# A nanobody against an IDEAL domain-containing protein

Acidic side chains, exposed backbone and a few aromatic and aliphatic groups share one small site on this target, an IDEAL domain-containing protein from Bacillaceae. Covering such a surface takes water away from its polar groups, so a binder has to replace their hydrogen bonds while also fitting the nonpolar parts. The binder here is a nanobody (VHH).

Target sequence: MEKLKIGDWVYYTGDEQQLEGALGYVDRIIDSYCVIEFVQDYNGKRLNRRKICTIEELIPAKSKSPMTKEDFDTLIDLALATRDFEWCKQLMEQLKGPKNDKVG

Starting nanobody: QVQLVESGGGSVQAGGSLRLSCAASGRTFSRLLMAWFRQAPGKERENVAVILRKGYNTYYAESVKGRFTISRDNAKNTVYLQMNSLKPEDTAVYYCAAGEGYYGDRTDPANYDYWGQGTQVTVSS

Here is the predicted structure of the unmutated complex.
Amino acid sequence: MEKLKIGDWVYYTGDEQQLEGALGYVDRIIDSYCVIEFVQDYNGKRLNRRKICTIEELIPAKSKSPMTKEDFDTLIDLALATRDFEWCKQLMEQLKGPKNDKVG
Amino acid sequence: QVQLVESGGGSVQAGGSLRLSCAASGRTFSRLLMAWFRQAPGKERENVAVILRKGYNTYYAESVKGRFTISRDNAKNTVYLQMNSLKPEDTAVYYCAAGEGYYGDRTDPANYDYWGQGTQVTVSS
């Protein structure tokens, strides 16, 4: 489980104490480094923190749940920027279908 | 490949304290997510506390917040649960658990790879 891809969710496990357990996604990969956009701290509180991490500082996450509209918008933009139109379509379907539609 | 042995259980009156220890054998303790779970008779096993690999951050079940403290000593390959202000509702078998990977729901027993045999804690009125 060593290969990360753009858009993958990860948890931080490096030495920056306040980020331990924070959840983010891979925004960019540069050689052996990943640029991570952290969106939640270990308690689930919203973050807006970008950090260059080594693979050893990261643990792959299964997914982020629940995903907010901001999460979907961000990943859709990333999928478009990388021309991954199938991923973009999947993200748009997920946004329309599940709990984001507060149907009574 | 990792073995966990709990100790420190016993009987105590309500309001008292106990300290549980979990000794880990194996070479990778500092890379393990560690947790305590408990199971009372007739109930499902539930998470009590979680401590992340480096010990900077922890999680607690709402029912134990402010009373229990999880900690780890990576040099001694040991995780602890300090239990203060004990209540009869805390009576259960307490289990140490360890996970090699980090998974989304840290309170889900299915996300832990290794388990101890359990130690009984009994809190009398």

All structures and changes in binding are computed by a model that evaluates predicted interfaces; none is measured. Numbering runs sequentially along each chain, with no antibody scheme. Every substitution is in the binder, and each design is built from and compared with the working design, the best one up to that point.

## The CDR2 and CDR3 loops

Design 1 makes G55R and Y56N in CDR2, and the pair is predicted to be deleterious. A flexible glycine becomes a long cation, and an aromatic ring becomes a small amide. Neither this design nor the starting nanobody can be placed reliably on the target, so contacts cannot explain the result.

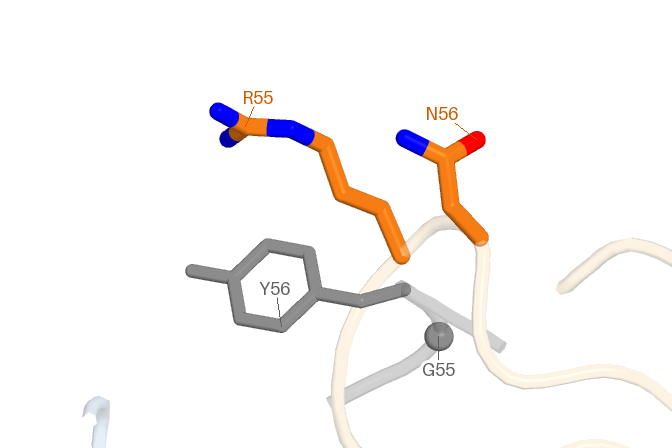
G55R and Y56N with the old binder laid onto the new pose, old side chains gray and new ones orange; target residues, blue in the close-ups, are too distant to appear here. In every panel, a dashed line is a polar contact in that particular model; the text counts only contacts that most of the models share.

Design 2 combines Y56D in CDR2 with Y102F in CDR3, a change predicted to be deleterious. It adds a negative charge to one loop and removes a hydroxyl from the other. There is still no dependable pose to interpret, and the starting sequence remains the working design.

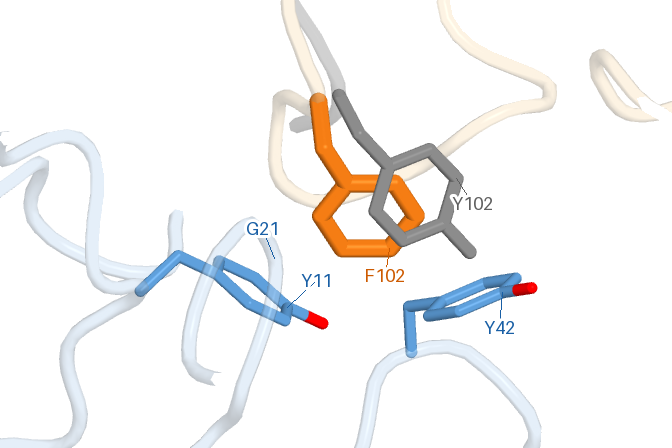
Y102F near target Y11, G21 and Y42, with the old binder laid onto the new pose.

In design 3, the CDR2 substitutions K54Y and Y59P are predicted to be beneficial. A defined pose emerges: binder Y54 lies against target G14 and D15, its backbone hydrogen-bonds to target E20, and binder P59 rests on target Y42. A flat ring may suit the surface that a glycine leaves open, although this design cannot separate the two substitutions. Both enter the working design.

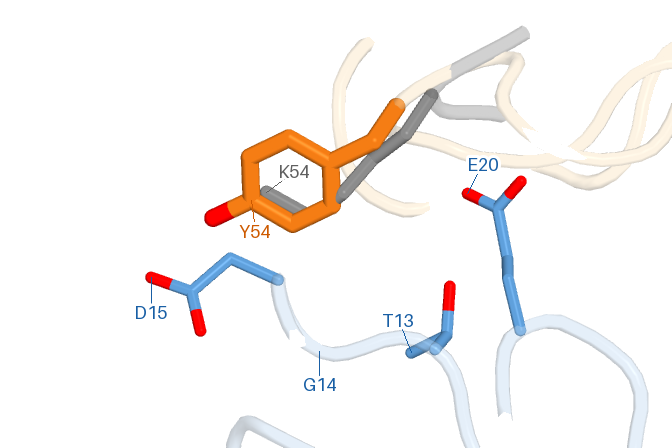
K54Y beside target T13, G14, D15 and E20.

Design 4 introduces N111K in CDR3 and is predicted to be deleterious. Binder N111 only grazes target K62, and with lysine in its place the pose becomes uncertain. Repulsion between the two lysines is a plausible cause. Asparagine stays.

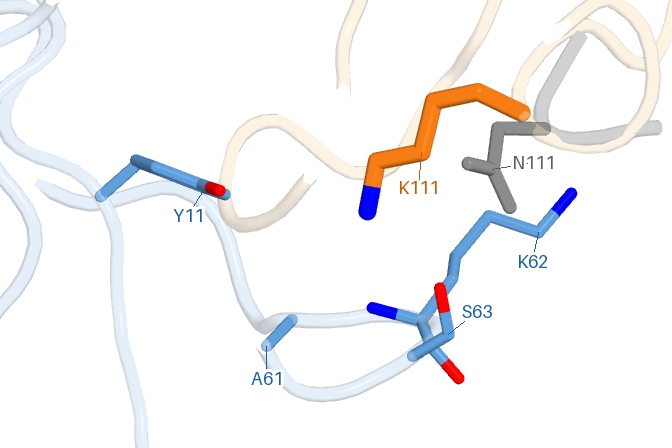
N111K near target Y11, A61, K62 and S63, with the variant laid onto the earlier pose.

Design 5 pairs P59Y, which restores the original CDR2 tyrosine, with G99V in CDR3. Together they are predicted to be beneficial, and both are carried forward. Where binder P59 rested on target Y42, Y59 only brushes that residue and target N43. Binder position 99 has no lasting target contact before or after.

The pose shifts, however. Binder V50 now meets target Y42, and binder Y54 and N57 hydrogen-bond to the backbone of target G14 and Q18, respectively. A bond from the backbone of binder G104 to target Y11 is lost. The benefit may come from this reseating of CDR2, but neither substitution can be credited alone.

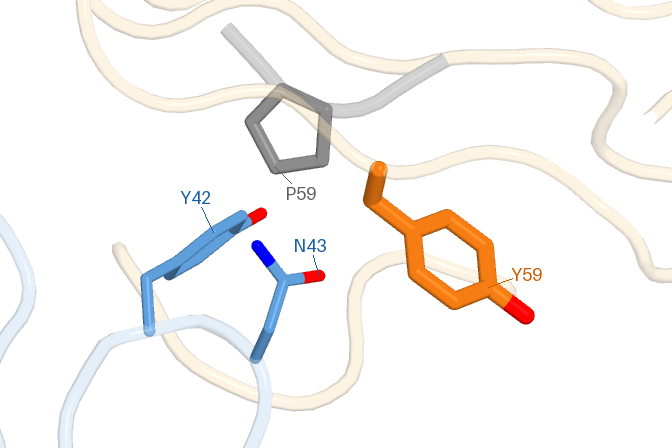
P59Y beside target Y42 and N43.

## The surface around target E20 and Y42

Design 6 carries L52R in CDR2 and Y103G in CDR3, and is predicted to be strongly deleterious. In the working design, binder L52 sits against target E20 and Y42. Binder Y103 spreads over target Y11, T13, E20, G21 and I59, with hydrogen bonds to T13 and E20. With the ring gone and the leucine replaced by a charged residue, no reliable pose remains. Either change could be responsible.

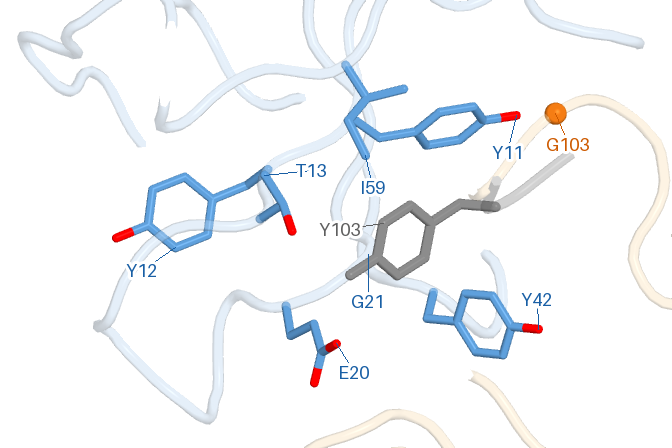
Y103G among target Y11, T13, E20, G21 and I59, with the variant laid onto the earlier pose.

L52S and Y102I, in design 7, are also predicted to be strongly deleterious. Serine lacks most of the nonpolar surface that binder L52 offers target E20 and Y42. Isoleucine brings a branched chain to binder position 102, where tyrosine makes only marginal contact with target I59. The model no longer settles on a pose, and the share of each substitution is unknown.

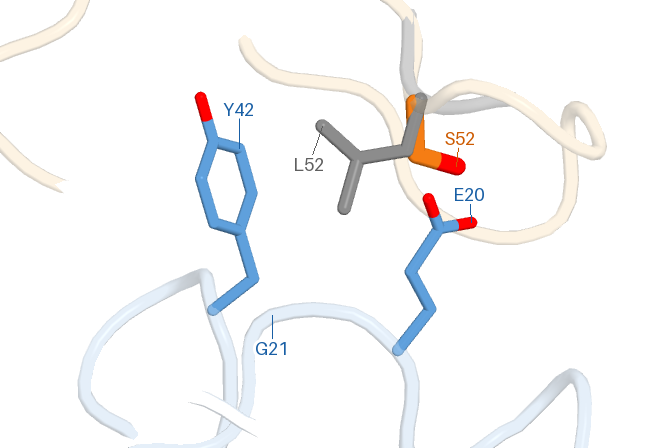
L52S near target E20, G21 and Y42, with the variant laid onto the earlier pose.

Design 8 makes L52Y alone, which is predicted to be deleterious. The tyrosine still contacts target E20 and Y42, but its neighbors rearrange. The backbone hydrogen bond of binder T58 moves from target N43 to Y42, and binder R106 gains a bond to target N43. Meanwhile binder V50 leaves target Y42, and binder R53 loses its salt bridge to target E20. The larger ring seems to fit only at the expense of the surrounding contacts.

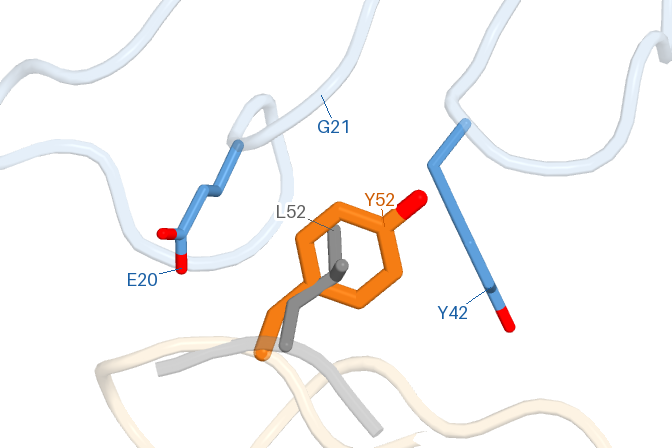
L52Y beside target E20, G21 and Y42.

For design 9, the single substitution Y103L is predicted to be strongly deleterious. Leucine is hydrophobic, but it has neither the flat ring that covers target Y11, G21 and I59 nor a hydroxyl to offer target T13 and E20. The pose becomes unreliable, suggesting that nonpolar character alone is not enough here.

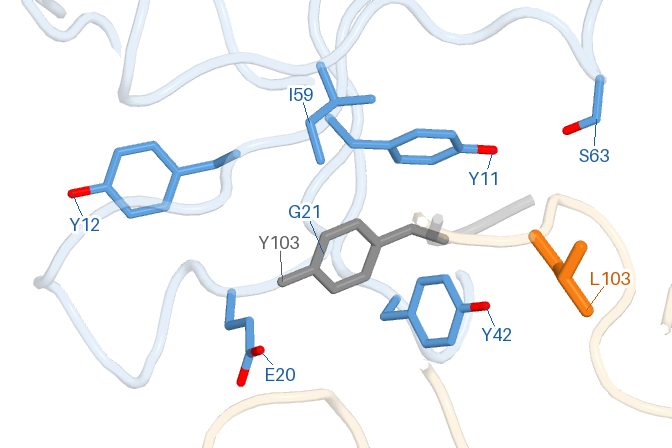
Y103L among target Y11, E20, G21, Y42 and I59.

Design 10 places V50K at the start of CDR2, with an effect predicted to be strongly deleterious. Binder V50 makes a nonpolar contact with target Y42, whereas the lysine variant has no well-defined placement. A long, charged side chain is probably hard to accommodate where the compact valine meets the ring.

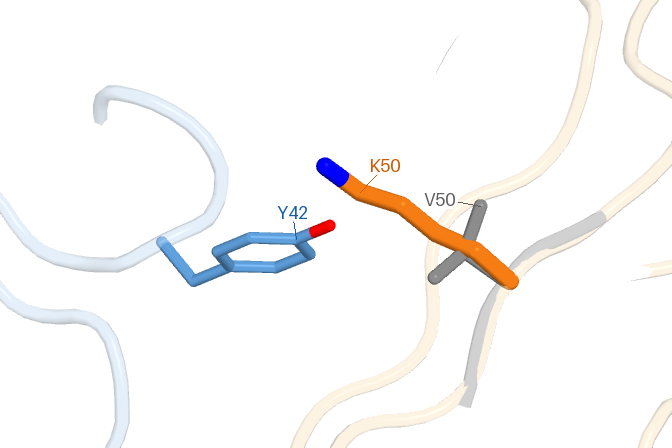
V50K near target Y42, with the variant laid onto the earlier pose.

## The target's T13 to D15 loop and adjoining strands

Y54K, in design 11, returns a CDR2 position to its starting residue and is predicted to be strongly deleterious. Binder Y54 hydrogen-bonds to target D15 and the backbone of target G14, and lies against target Q17 and E20. Lysine touches target G14, forms a salt bridge with D15 and keeps its own backbone bond to E20, but does not reproduce the ring's packing.

The pose shifts as well. Binder R53 reaches target I59, and binder Y56 reaches target D15 and E20. In exchange, binder V50 and L52 both lose target Y42, and R53 loses its bond to the target T13 backbone. This design isolates the value of Y54: a new salt bridge apparently cannot make up for the seating that tyrosine supports.

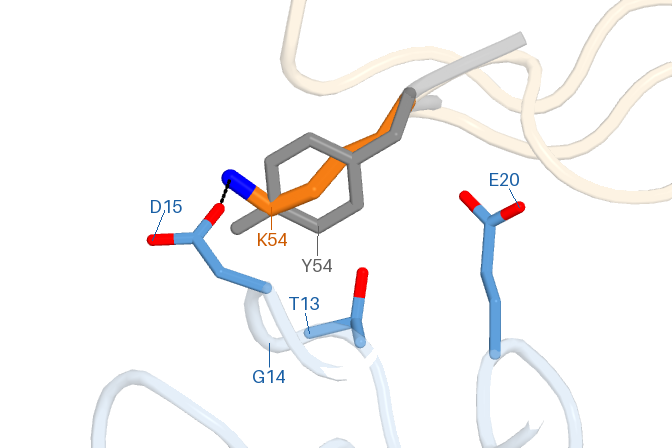
Y54K near target T13, G14, D15 and E20, with the old binder laid onto the new pose.

Design 12 makes Y103G by itself and is predicted to be strongly deleterious. Glycine removes the whole side chain that spans target Y11, T13, E20, G21 and I59, and may also loosen CDR3. No trustworthy pose survives, so this substitution alone could account for the outcome of design 6.

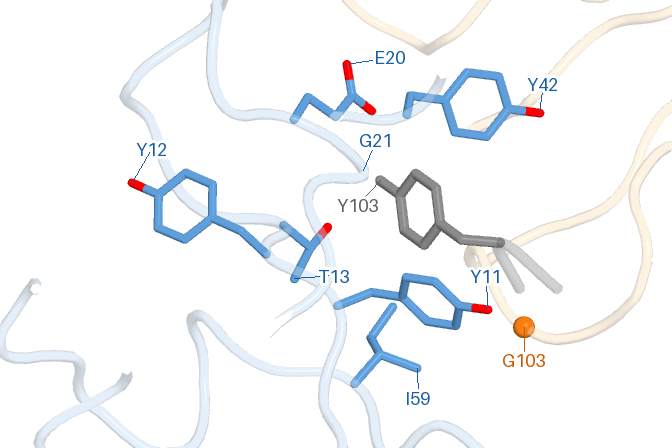
Y103G beside target Y11, T13, E20, Y42 and I59, with the variant laid onto the earlier pose.

In design 13, Y54R with Y103L is predicted to be strongly deleterious. Binder R54 looks well connected, with a salt bridge to target D15, hydrogen bonds to the backbone of target T13 and G14, and continued contact with target E20. Binder L103, though, replaces the tyrosine's broad contacts with just a backbone bond to target Y11. In the shifted pose, binder R53 trades its bonds to target T13 for contact with I59, binder Y56 gains target E20, and binder V50 loses target Y42. Because Y103L is so costly alone, the arginine's own effect is unresolved.

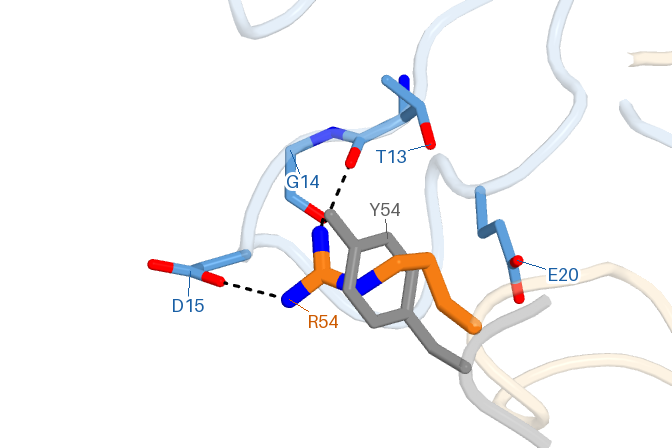
Y54R near target T13, G14, D15 and E20, with the old binder laid onto the new pose.

Design 14 joins L52Y to Y103F, a combination predicted to be strongly deleterious. Phenylalanine keeps the ring but drops the hydroxyl, and the binder can no longer be placed with confidence. L52Y alone costs less and retains a pose, which suggests that the hydrogen bonds from binder Y103 to target T13 and E20 matter. Y103F is not tested separately, however.

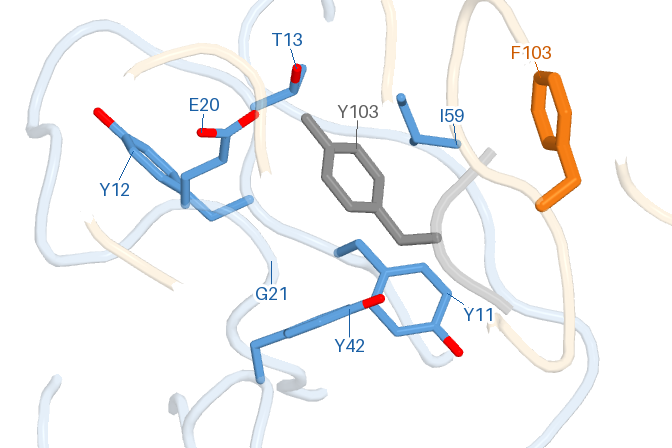
Y103F among target Y11, T13, E20, G21 and I59, with the variant laid onto the earlier pose.

L52I and Y103H make up design 15, which is predicted to be strongly deleterious. Isoleucine moves the branch point of the side chain facing target E20 and Y42. Histidine is aromatic and can hydrogen-bond, but may be too short to reach target T13 and E20 as tyrosine does. With two changes and an undefined pose, the cause stays uncertain.

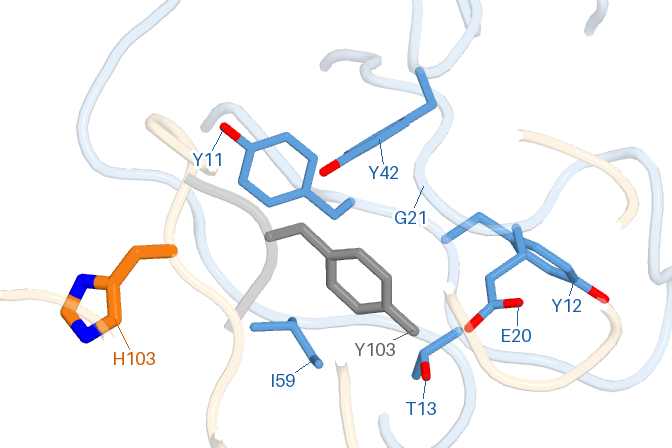
Y103H among target Y11, T13, E20, Y42 and I59, with the variant laid onto the earlier pose.

Design 16 makes R53K in CDR2, and the substitution is predicted to be beneficial. Like arginine, lysine hydrogen-bonds to the side chain and backbone of target T13, lies against target E20 and bonds to it through the binder backbone. The salt bridge to E20 disappears and nothing new forms, so the contacts do not explain the gain. The slimmer side chain may simply fit more easily. K53 joins the working design.

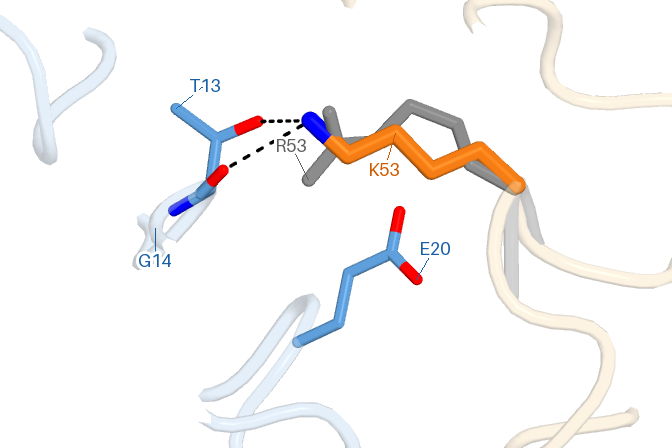
R53K beside target T13, G14 and E20.

## CDR3 and the surface around target Y11 and I59

Design 17 combines Y59L in CDR2 with G104W in CDR3 and is predicted to be strongly deleterious. Both original residues touch the target only lightly, binder Y59 at target Y42 and N43, and binder G104 at target Y11. Even so, the variant has no reliable pose. Tryptophan may crowd the surface or distort the loop next to binder Y103, though Y59L could also contribute.

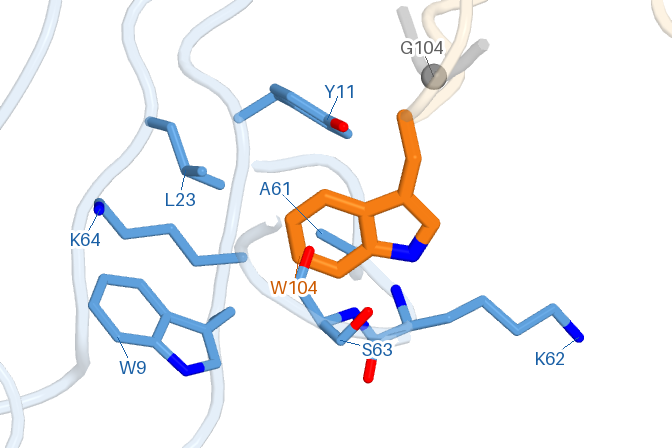
G104W near target W9, Y11, L23 and K62, with the variant laid onto the earlier pose.

The CDR3 substitutions G101R and T107D, in design 18, are predicted to be beneficial. Binder G101 scarcely reaches target I59, whereas R101 lies against it and hydrogen-bonds to the backbone of target E56. Binder position 107 has no persistent target contact as either residue. The reach of arginine is the more visible explanation, but an indirect effect of D107 cannot be excluded. Both are carried forward.

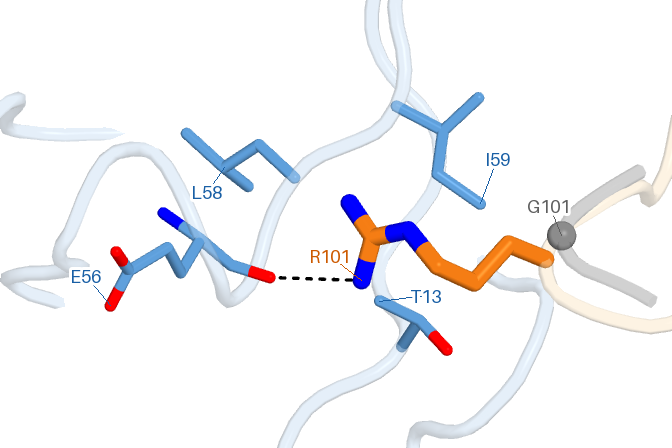
G101R beside target T13, E56, L58 and I59.

Design 19 makes R101Y and Y103V, also in CDR3, and the pair is predicted to be strongly deleterious. The binder adopts a different pose, in which its Y101 meets target R46 and N48 instead of E56 and I59. Binder V103 holds no steady contact, giving up the whole patch that tyrosine covered. This agrees with the other replacements of Y103, although the two effects are not separated.

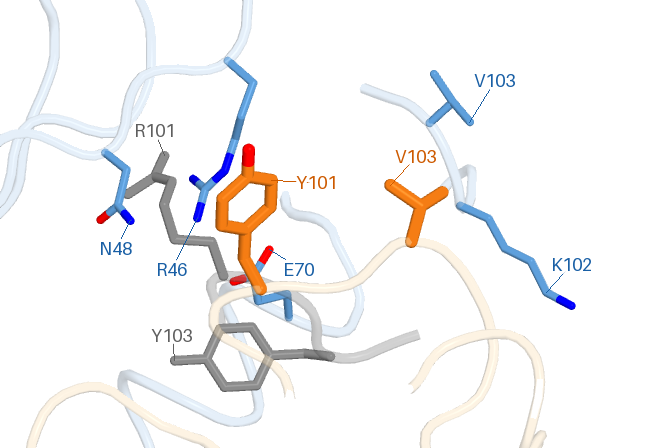
R101Y and Y103V with target residues R46, N48, E70, K102 and V103, the old binder laid onto the new pose.

## The whole interface

Design 18 is the best overall, and its predicted binding is far better than that of the start. It carries R53K, K54Y, G99V, G101R and T107D, with position 59 back at its original tyrosine. Confidence in the modelled interface is moderate.

Final nanobody: QVQLVESGGGSVQAGGSLRLSCAASGRTFSRLLMAWFRQAPGKERENVAVILKYGYNTYYAESVKGRFTISRDNAKNTVYLQMNSLKPEDTAVYYCAAVERYYGDRDDPANYDYWGQGTQVTVSS

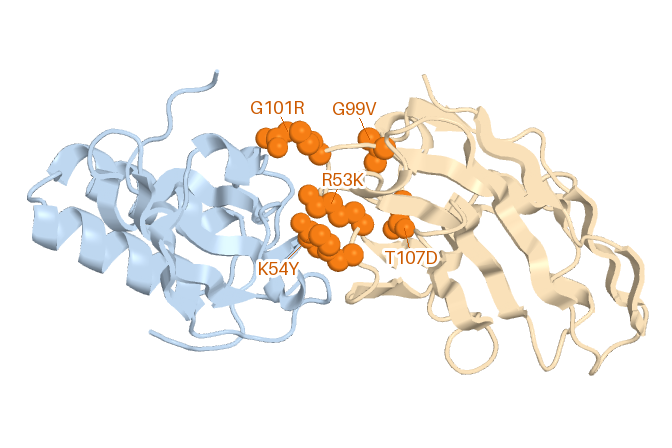
The final complex, with the target pale blue, the binder pale orange and the side chains that differ from the start shown as orange spheres.

The predictions favor a binder that surrounds target E20 with packing and hydrogen bonds while covering target Y42. Two binder tyrosines have the clearest support. Y103 lays its ring across target Y11, G21, Y42 and I59 and bonds to T13 and E20, and every design that replaces it is predicted to be strongly deleterious. Y54 combines hydrogen bonds to target G14 and D15 with packing against Q17 and E20.

Around these, the predictions favor modest nonpolar side chains, binder V50 and L52, against target Y42, and lysine over arginine at binder position 53, beside target T13. Binder R101, favored together with D107, extends the interface to target E56 and I59. Binder Y56 and N57 line the stretch from target Q17 to E20, while binder T58 and R106 hold target N43 and Y42, though none of these four is tested alone.

The changes to avoid are the loss of either key tyrosine, a large ring at binder position 52, lysine at binder positions 50, 54 or 111 and, less certainly, bulk at position 104. Despite the acidic residues in this site, the predictions favor close fit and well-placed hydrogen bonds over simply adding positive charge.